The binding site on this bacterial DUF7716 domain-containing protein poses a problem of mixed chemistry. Aspartates and glutamates line its loops and strands, with aromatic side chains among them, so a binder must cover nonpolar surface without stranding charges away from water. A ranked series of variants of an 84-residue helical minibinder shows how different side chains suit this surface. All structures and binding effects are computed, and none has been measured.

Target sequence: MTTLEAIIQRLRSNDASDDDWLYVAGDFADLSLSTDADLGSPSYDEDTDEESHPPEFTKRGLCITIDRQTADQCIAWADRLAEAQDNAAAADIIRYYIRFDAWPETLGAPDPPPTEEVFLRMDREFCDMLGDERKDVACKRDGCDRGAVPMSVLCRRHHFENVKGRPYPFED

Starting binder sequence: MSEKLKELLRAKFVIFKARKKLDAIKAGEKKFKSAEEKERFIRIVRRVLNWLEENAERLFAVPSSAQDQIESAKRILEEVEHVN

Here is the predicted structure of the unmutated complex.
């Protein structure tokens, strides 16, 4: 059994092939220095359009994640943030990168919000910038009894749908 | 693990293998064995590119390497035209 800590040490020593990929066991959210891990190169069968992984990795329950060059970059970023060689920090950056396809700005950064939540937050901000619906100016959409928002002929809902081309996502 | 994350990791692997094969062909170390092999290569890279472009149109909360992979896939498709 080879651990992620051992793999990080191998990568620091450039003891890996340019064609290697990082394989890890278990839930990526729980990835740590003690995680069963290895480096290896998958094979690709052009006739079946299927990849195959080293059989010993499959028996160990290892899953492919990132190429060794990306893992090298994660280690370098972690060492930069820690201002030292820090295998625990490296494992944390690798874990974050595998899960979010990004590097955190700091060690111990919280998980980013789910993409859907960011999307809804941006929609809320857009709608909030429209201002209050006016009581004295009606929305121009036929059958609508709401007031128009400032700088628009439409209510908040119809203005959003007109500009964004999709249904208004909120209940107000 | 989310379905999107699994697909992104697979896309990175496919692009990596495609780049290695194309570079070997450009260096004269390999060649496409048939027109069918070349067309299958193009179809695989185009399928990954389409998936990436569809998902890149959705806003991501944090920076992503998806844009780098899109550029890589496009360059592979452009370069493969020069080896026929």
């Amino acid at each position: 059994m080879t651990t992620l800590e051992a793999i990080i040490q191998r990568l620091r020593s450039n003891d890996a092939s340019d064609d290697d990929w990082l394989y890890v066991a278990g839930d990526f959210a729980d990835l740590s220095l003690s995680t069963d891990a290895d480096l290896g190169s998958p094979s690709y069968d052009e006739d079946t359009d299927e990849e195959s992984h080293p059989p010993e990795f499959t028996k160990r329950g290892l899953c492919i994640t990132i190429d060794r060059q990306t893992a090298d970059q994660c280690i370098a970023w972690a060492d930069r943030l820690a201002e030292a060689q820090d295998n625990a920090a490296a494992a944390d950056i690798i874990r974050y990168y595998i899960r979010f396809d990004a590097w955190p700005e700091t060690l111990g950064a919280p998980d980013p919000p789910p993409t859907e939540e960011v999307f809804l937050r941006m929609d809320r901000e857009f709608c909030d910038m429209l201002g209050d619906e006016r009581k004295d100016v009606a929305c121009k959409r036929d059958g609508c009894d709401r007031g128009a928002v400032p700088m628009s002929v439409l209510c908040r809902r119809h203005h959003f749908e007109n500009v964004k081309g999709r249904p208004y996502p909120f209940e107000d | 693990m989310s379905e999107k994350l699994k697909e992104l990791l697979r896309a990175k692997f496919v692009i990596f293998k495609a780049r290695k094969k194309l570079d070997a062909i450009k260096a004269g170390e390999k060649k496409f064995k048939s027109a069918e092999e070349k067309e299958r290569f193009i179809r695989i890279v185009r399928r990954v590119l389409n998936w990436l472009e569809e998902n890149a149109e959705r806003l991501f909360a944090v920076p992503s390497s998806a844009q780098d992979q899109i550029e890589s896939a496009k360059r592979i498709l452009e370069e493969v035209e020069h080896v026929n």

Each candidate is built from and compared with the reference, the best design so far, which is initially the starting binder. All replacements are in the binder.

With R40N, predicted affinity stays about level with the reference. In helix 2, the arginine forms a salt bridge with target D47 and a hydrogen bond to the backbone of target E46. The shorter, neutral asparagine hardly reaches either, suggesting that these interactions are dispensable. The reference stands.

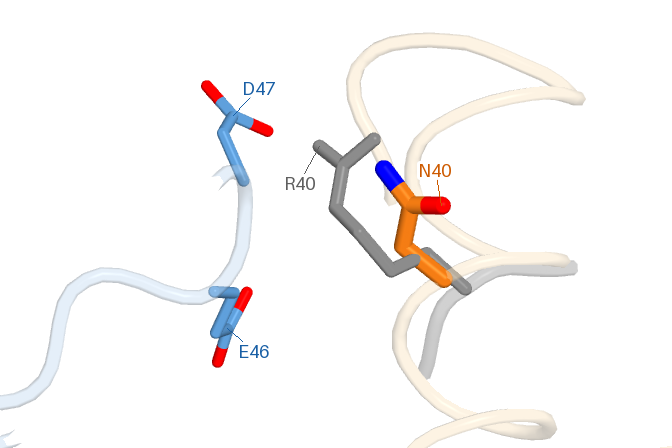
R40N is shown beside target E46 and D47, with the old side chain gray, the new one orange and target residues blue. Dashes in these pictures mark polar contacts in a single prediction; the text follows the consensus of the predictions, so the two can differ.

The paired replacements L9Y and R40H leave modelled affinity essentially intact. In helix 1, tyrosine keeps leucine's contact with target T65, reaches target I66 and I98, and hydrogen-bonds to the latter's backbone. However, histidine gives up the arginine's polar links, and binder L5 loses target I98. Gains and losses may cancel, or each may matter little. Neither replacement is kept.

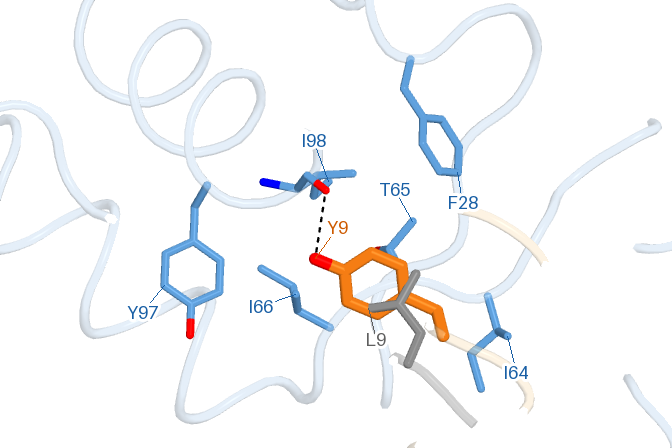
L9Y is shown with target residues including T65, I66 and I98.

For R10Y with F16W, both in helix 1, the computed outcome is flat. Position 10 trades a salt bridge with target E51 for a hydrogen bond, while the larger ring at 16 keeps target W21 and adds target D19. Binder K17 picks up target Y44 and E51 as binder I44 loses that tyrosine. The contacts seem mostly redistributed, and the pair is set aside.

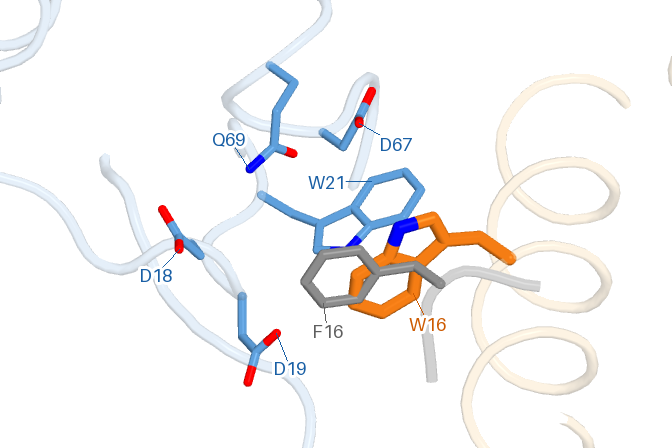
F16W is shown with target residues including D19 and W21.

The F13L candidate is predicted to bind far more strongly. This helix 1 position lies among target W21, P42, Y44 and E51, and leucine retains them all, losing only target I64. Nearby, binder V14 gains target Y44 and binder K17 hydrogen-bonds to the backbone of target P42, although binder L5 and R40 shed some contact. The smaller side chain plausibly lets the helix seat better than a rigid ring does. This candidate becomes the reference.

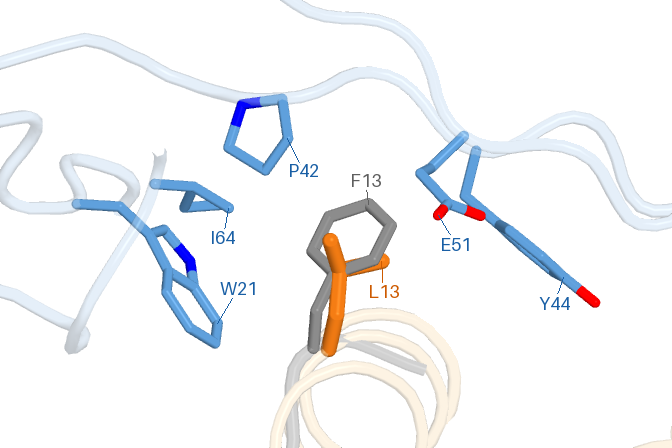
F13L is shown among target W21, P42, Y44, E51 and I64.

Under K17W, the modelled interface becomes neither stronger nor weaker. Tryptophan forfeits this helix 1 lysine's hydrogen bond to target P42 and lies against target Y44 and E46, while neighbouring contacts shift. Its broad ring may make up for the lost bond. Lysine stays.

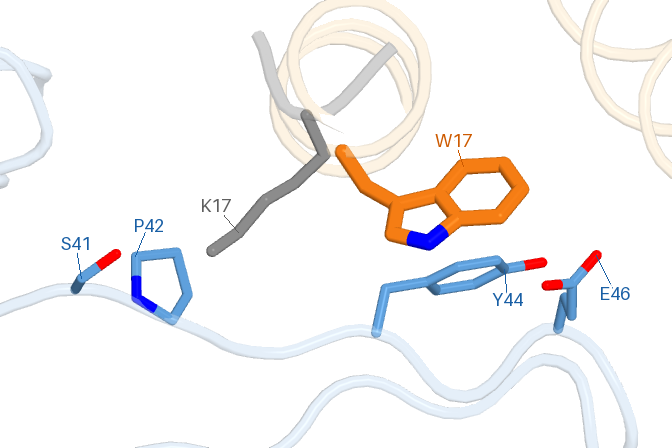
K17W is shown near target S41, P42, Y44 and E46.

R10Y alone is expected to leave the binder about as able to bind. In the reference, the arginine forms salt bridges with target D49 and E51. Tyrosine instead hydrogen-bonds to target D49 and rests against target Y44, apparently a fair exchange for the charge. It is not adopted.

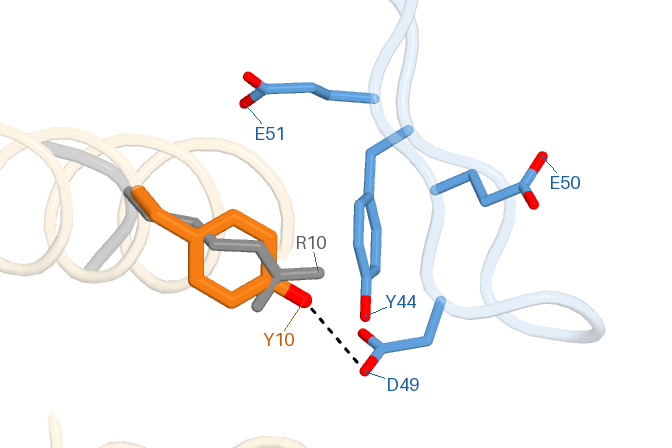
R10Y is shown near target Y44, D49, E50 and E51.

With S65T, predicted affinity is roughly retained. At the start of helix 3, serine hydrogen-bonds to target D101 through both backbone and side chain. Threonine keeps a hydroxyl and these bonds, which may explain the tolerance, but its added bond to target Y97 brings no evident benefit. Serine remains.

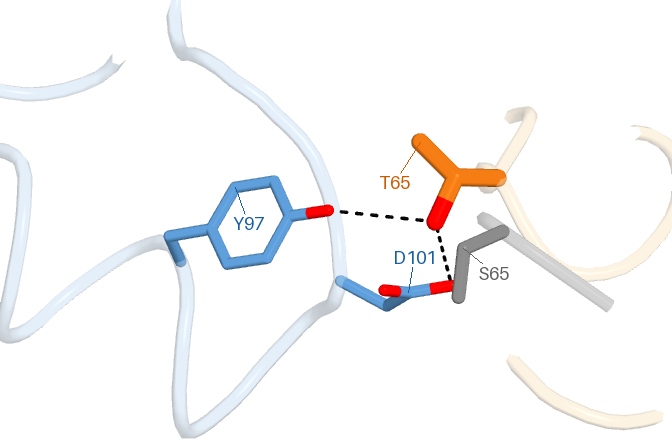
S65T is shown beside target Y97 and D101.

Together, S64R and S65N compromise predicted affinity. Loop position 64 exchanges contact with target D101 for a hydrogen bond to the backbone of target F100, and the asparagine touches target D101 without serine's hydrogen bonds. Weaker bonding to this aspartate is a likely cause, although neither replacement is isolated. Both are discarded.

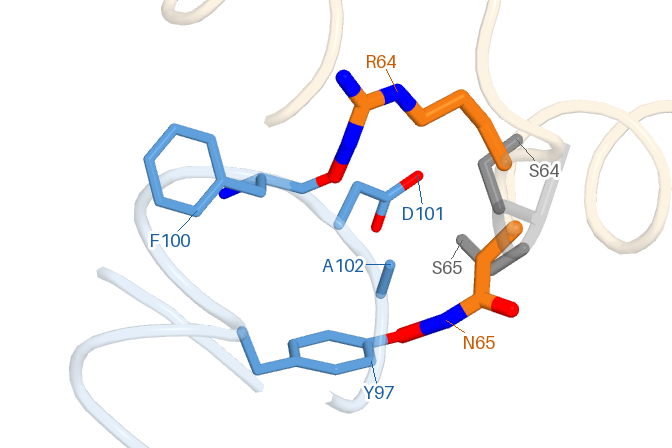
S64R and S65N are shown near target Y97, F100, D101 and A102.

For M1S, the computed comparison is about even. The terminal methionine leans on target F28, whereas serine finds no lasting partner. A contact at a potentially mobile chain end may be worth little, and the reference is unchanged.

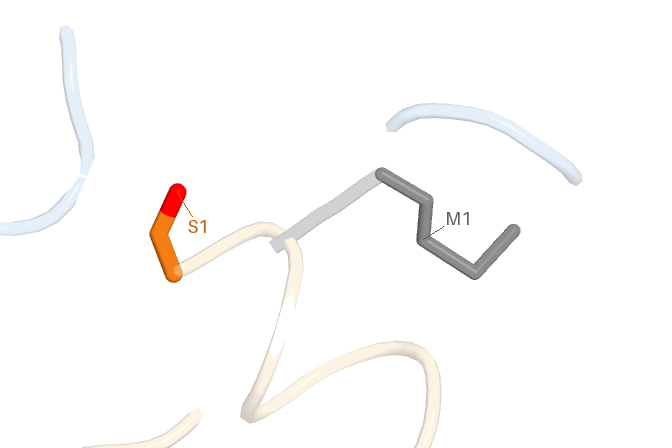
M1S is shown with the old binder superimposed on the new pose and no target residue near enough to draw.

The candidate carrying K12T and A61I is predicted to bind far less strongly. In the reference, K12 in helix 1 forms a salt bridge with target D101, and A61 in helix 2 meets target V118. The candidate cannot be placed reliably on the target, so its contacts are unknown. Loss of the charge pair, crowding by isoleucine, or both could be responsible. Neither is carried forward.

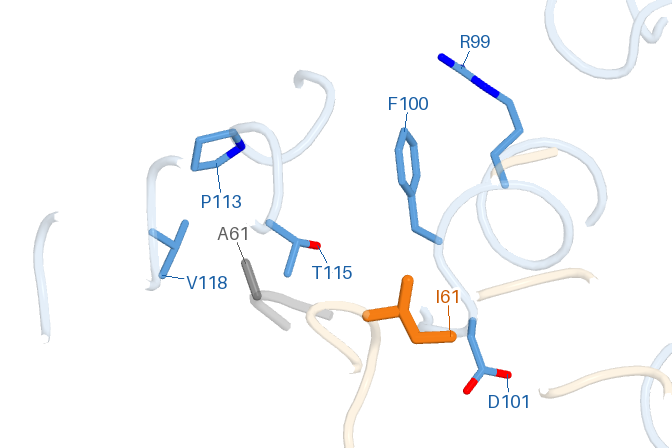
A61I is shown superimposed on the earlier design's pose, near target residues including D101, T115 and V118.

Under R10V and E57R, the modelled interface becomes much weaker. Valine still touches target E51 but offers neither arginine's salt bridges nor the hydrogen bonding of the tolerated tyrosine. Position 57, in helix 2, only grazes target F119 before and after, so its contacts do not reveal what the charge reversal costs. Either replacement may contribute, and both are dropped.

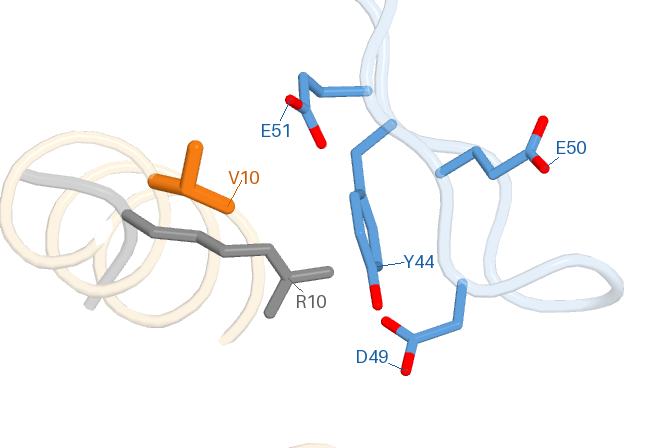
R10V is shown near target Y44, D49, E50 and E51.

V14I with P63S is expected to leave the binder better able to bind. In helix 1, isoleucine keeps valine's contact with target Y44. In the loop before helix 3, serine donates a hydrogen bond to target D101, which proline cannot do. Binder S2, K4 and L5 also gain target T115, F119 and F100, respectively, while binder R10, L13 and K17 lose some packing. The new bond may help the binder settle differently, but the credit belongs to the pair, and both enter the reference.

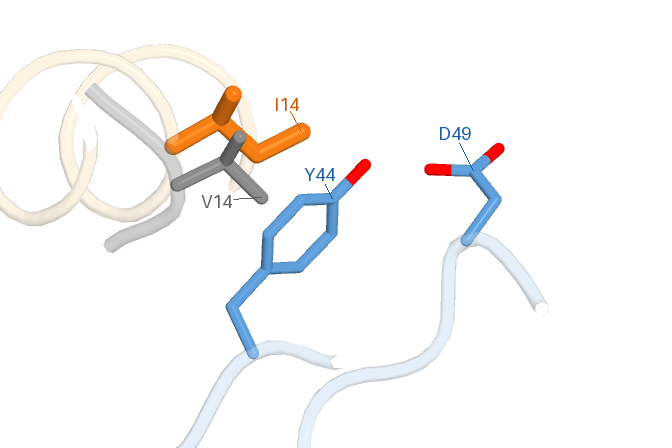
V14I is shown beside target Y44 and D49.

With S63K, predicted affinity falls below that of the new reference. Despite its complementary charge, lysine loses serine's hydrogen bond to target D101 and makes no stable contact of its own. The contacts just gained by binder S2, K4 and L5 also disappear, though some others return. A short, well-placed donor seems to matter more than charge here, and serine stays.

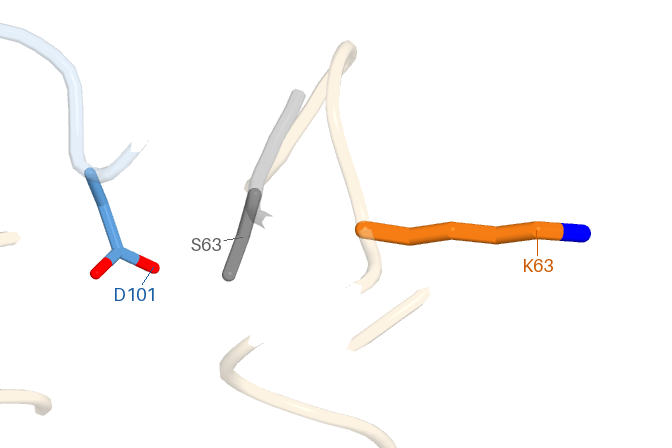
S63K is shown beside target D101.

The helix 2 replacements F41R and E57I severely reduce predicted affinity. In the reference, binder F41 only brushes target E46, while binder E57 now lies against target M122 and forms a salt bridge with target K164. No dependable arrangement of the new complex emerges. Losing the bridge or disturbing the binder's own packing could explain the result, but the effects cannot be separated. The pair is rejected.

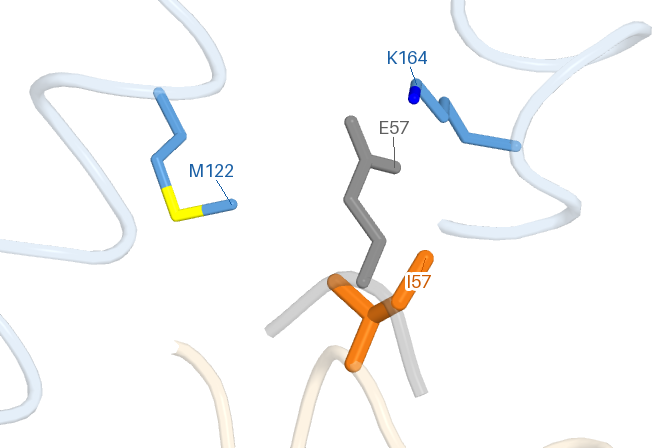
E57I is shown superimposed on the earlier design's pose, near target M122 and K164.

For K20N, the computed outcome is neutral. The salt bridge from this helix 1 position to target D19 becomes a hydrogen bond, suggesting that an uncharged polar partner suffices. The reference keeps lysine.

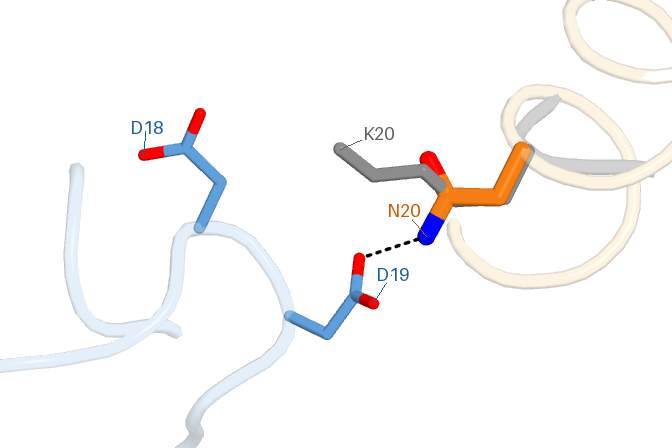
K20N is shown beside target D18 and D19.

The S65Y candidate is predicted to bind less strongly. Tyrosine reaches the rings of target Y97 and W103 but abandons the hydrogen bonds to target D101. Aromatic contact apparently cannot replace bonds that serine and threonine both provide, and the candidate is set aside.

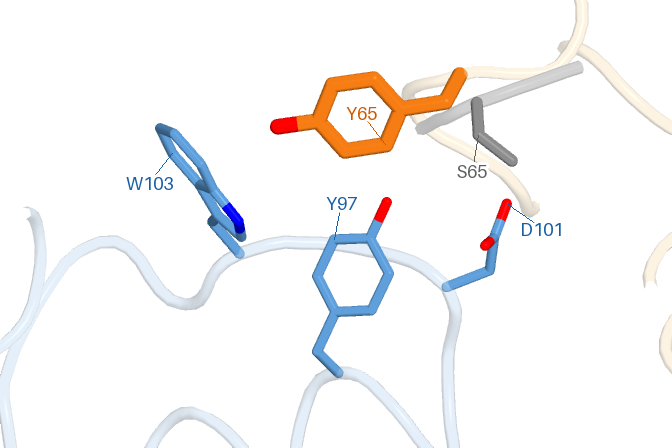
S65Y is shown near target Y97, D101 and W103.

Under K21R, the modelled interface is about as strong as before. Arginine preserves this helix 1 position's packing and salt bridge with target E46, so the two cations appear interchangeable. Binder E37 no longer sits close to that like-charged glutamate, but no clear gain follows, and lysine is retained.

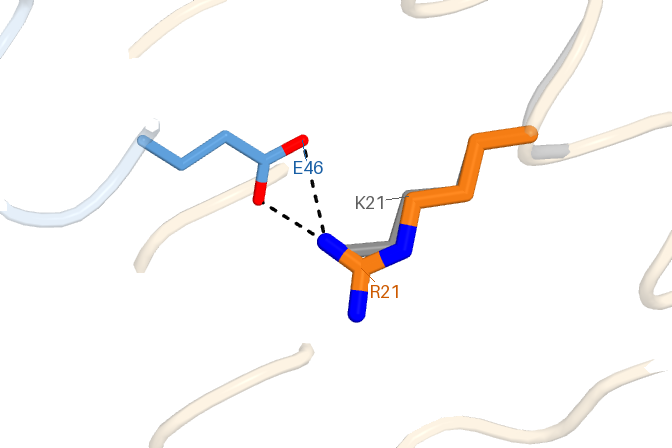
K21R is shown beside target E46.

L9M is expected to leave binding much the same. In the reference, this helix 1 leucine only skims target W21, I64 and T65, and methionine lightly touches the latter two. The position seems peripheral, consistent with the earlier tolerance of tyrosine, and the reference stands.

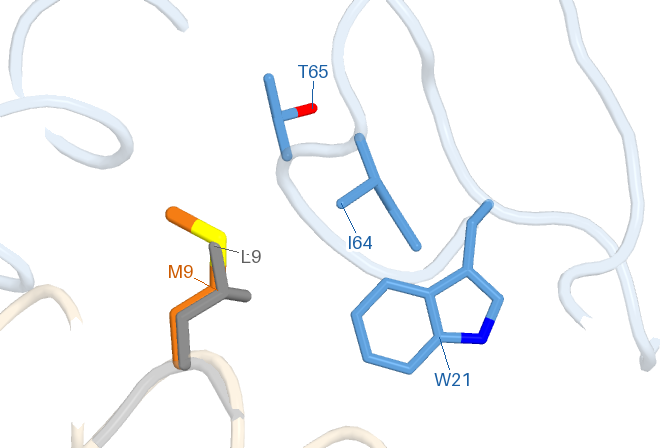
L9M is shown near target W21, I64 and T65.

The best design overall carries F13L, V14I and P63S. Its interface is modelled with confidence, and its predicted binding is far better than that of the starting binder.

Final binder sequence: MSEKLKELLRAKLIIFKARKKLDAIKAGEKKFKSAEEKERFIRIVRRVLNWLEENAERLFAVSSSAQDQIESAKRILEEVEHVN

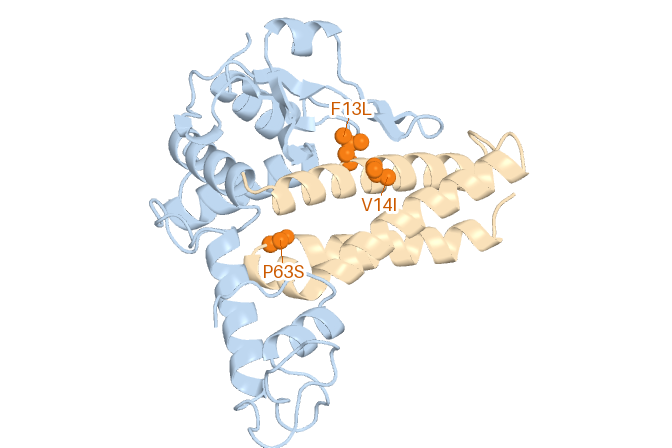
The final complex is shown with the target pale blue, the binder pale orange and side chains that differ from the start as orange spheres.

The predictions favor a binder that fits the aromatic patch around target W21 and Y44 while supplying polar partners to target D101. At the patch, binder position 13 is better served by leucine than by phenylalanine, with a branched aliphatic residue beside it at 14. Around the aspartate, the preference is for small hydroxyl side chains: serine at binder position 63 and serine or threonine at 65. Binder K12, a small residue at 61, F41, E57 and a hydrogen-bond donor at 10 are prudent to retain, although the evidence of harm comes only from paired replacements. Binder positions 1, 9, 16, 17, 20, 21 and 40 tolerate the alternatives tried without predicted gain. The main things to avoid are aromatic bulk at 13 and long or bulky side chains at 63 and 65 that sacrifice hydrogen bonds to target D101, even when they offer complementary charge or extra contact.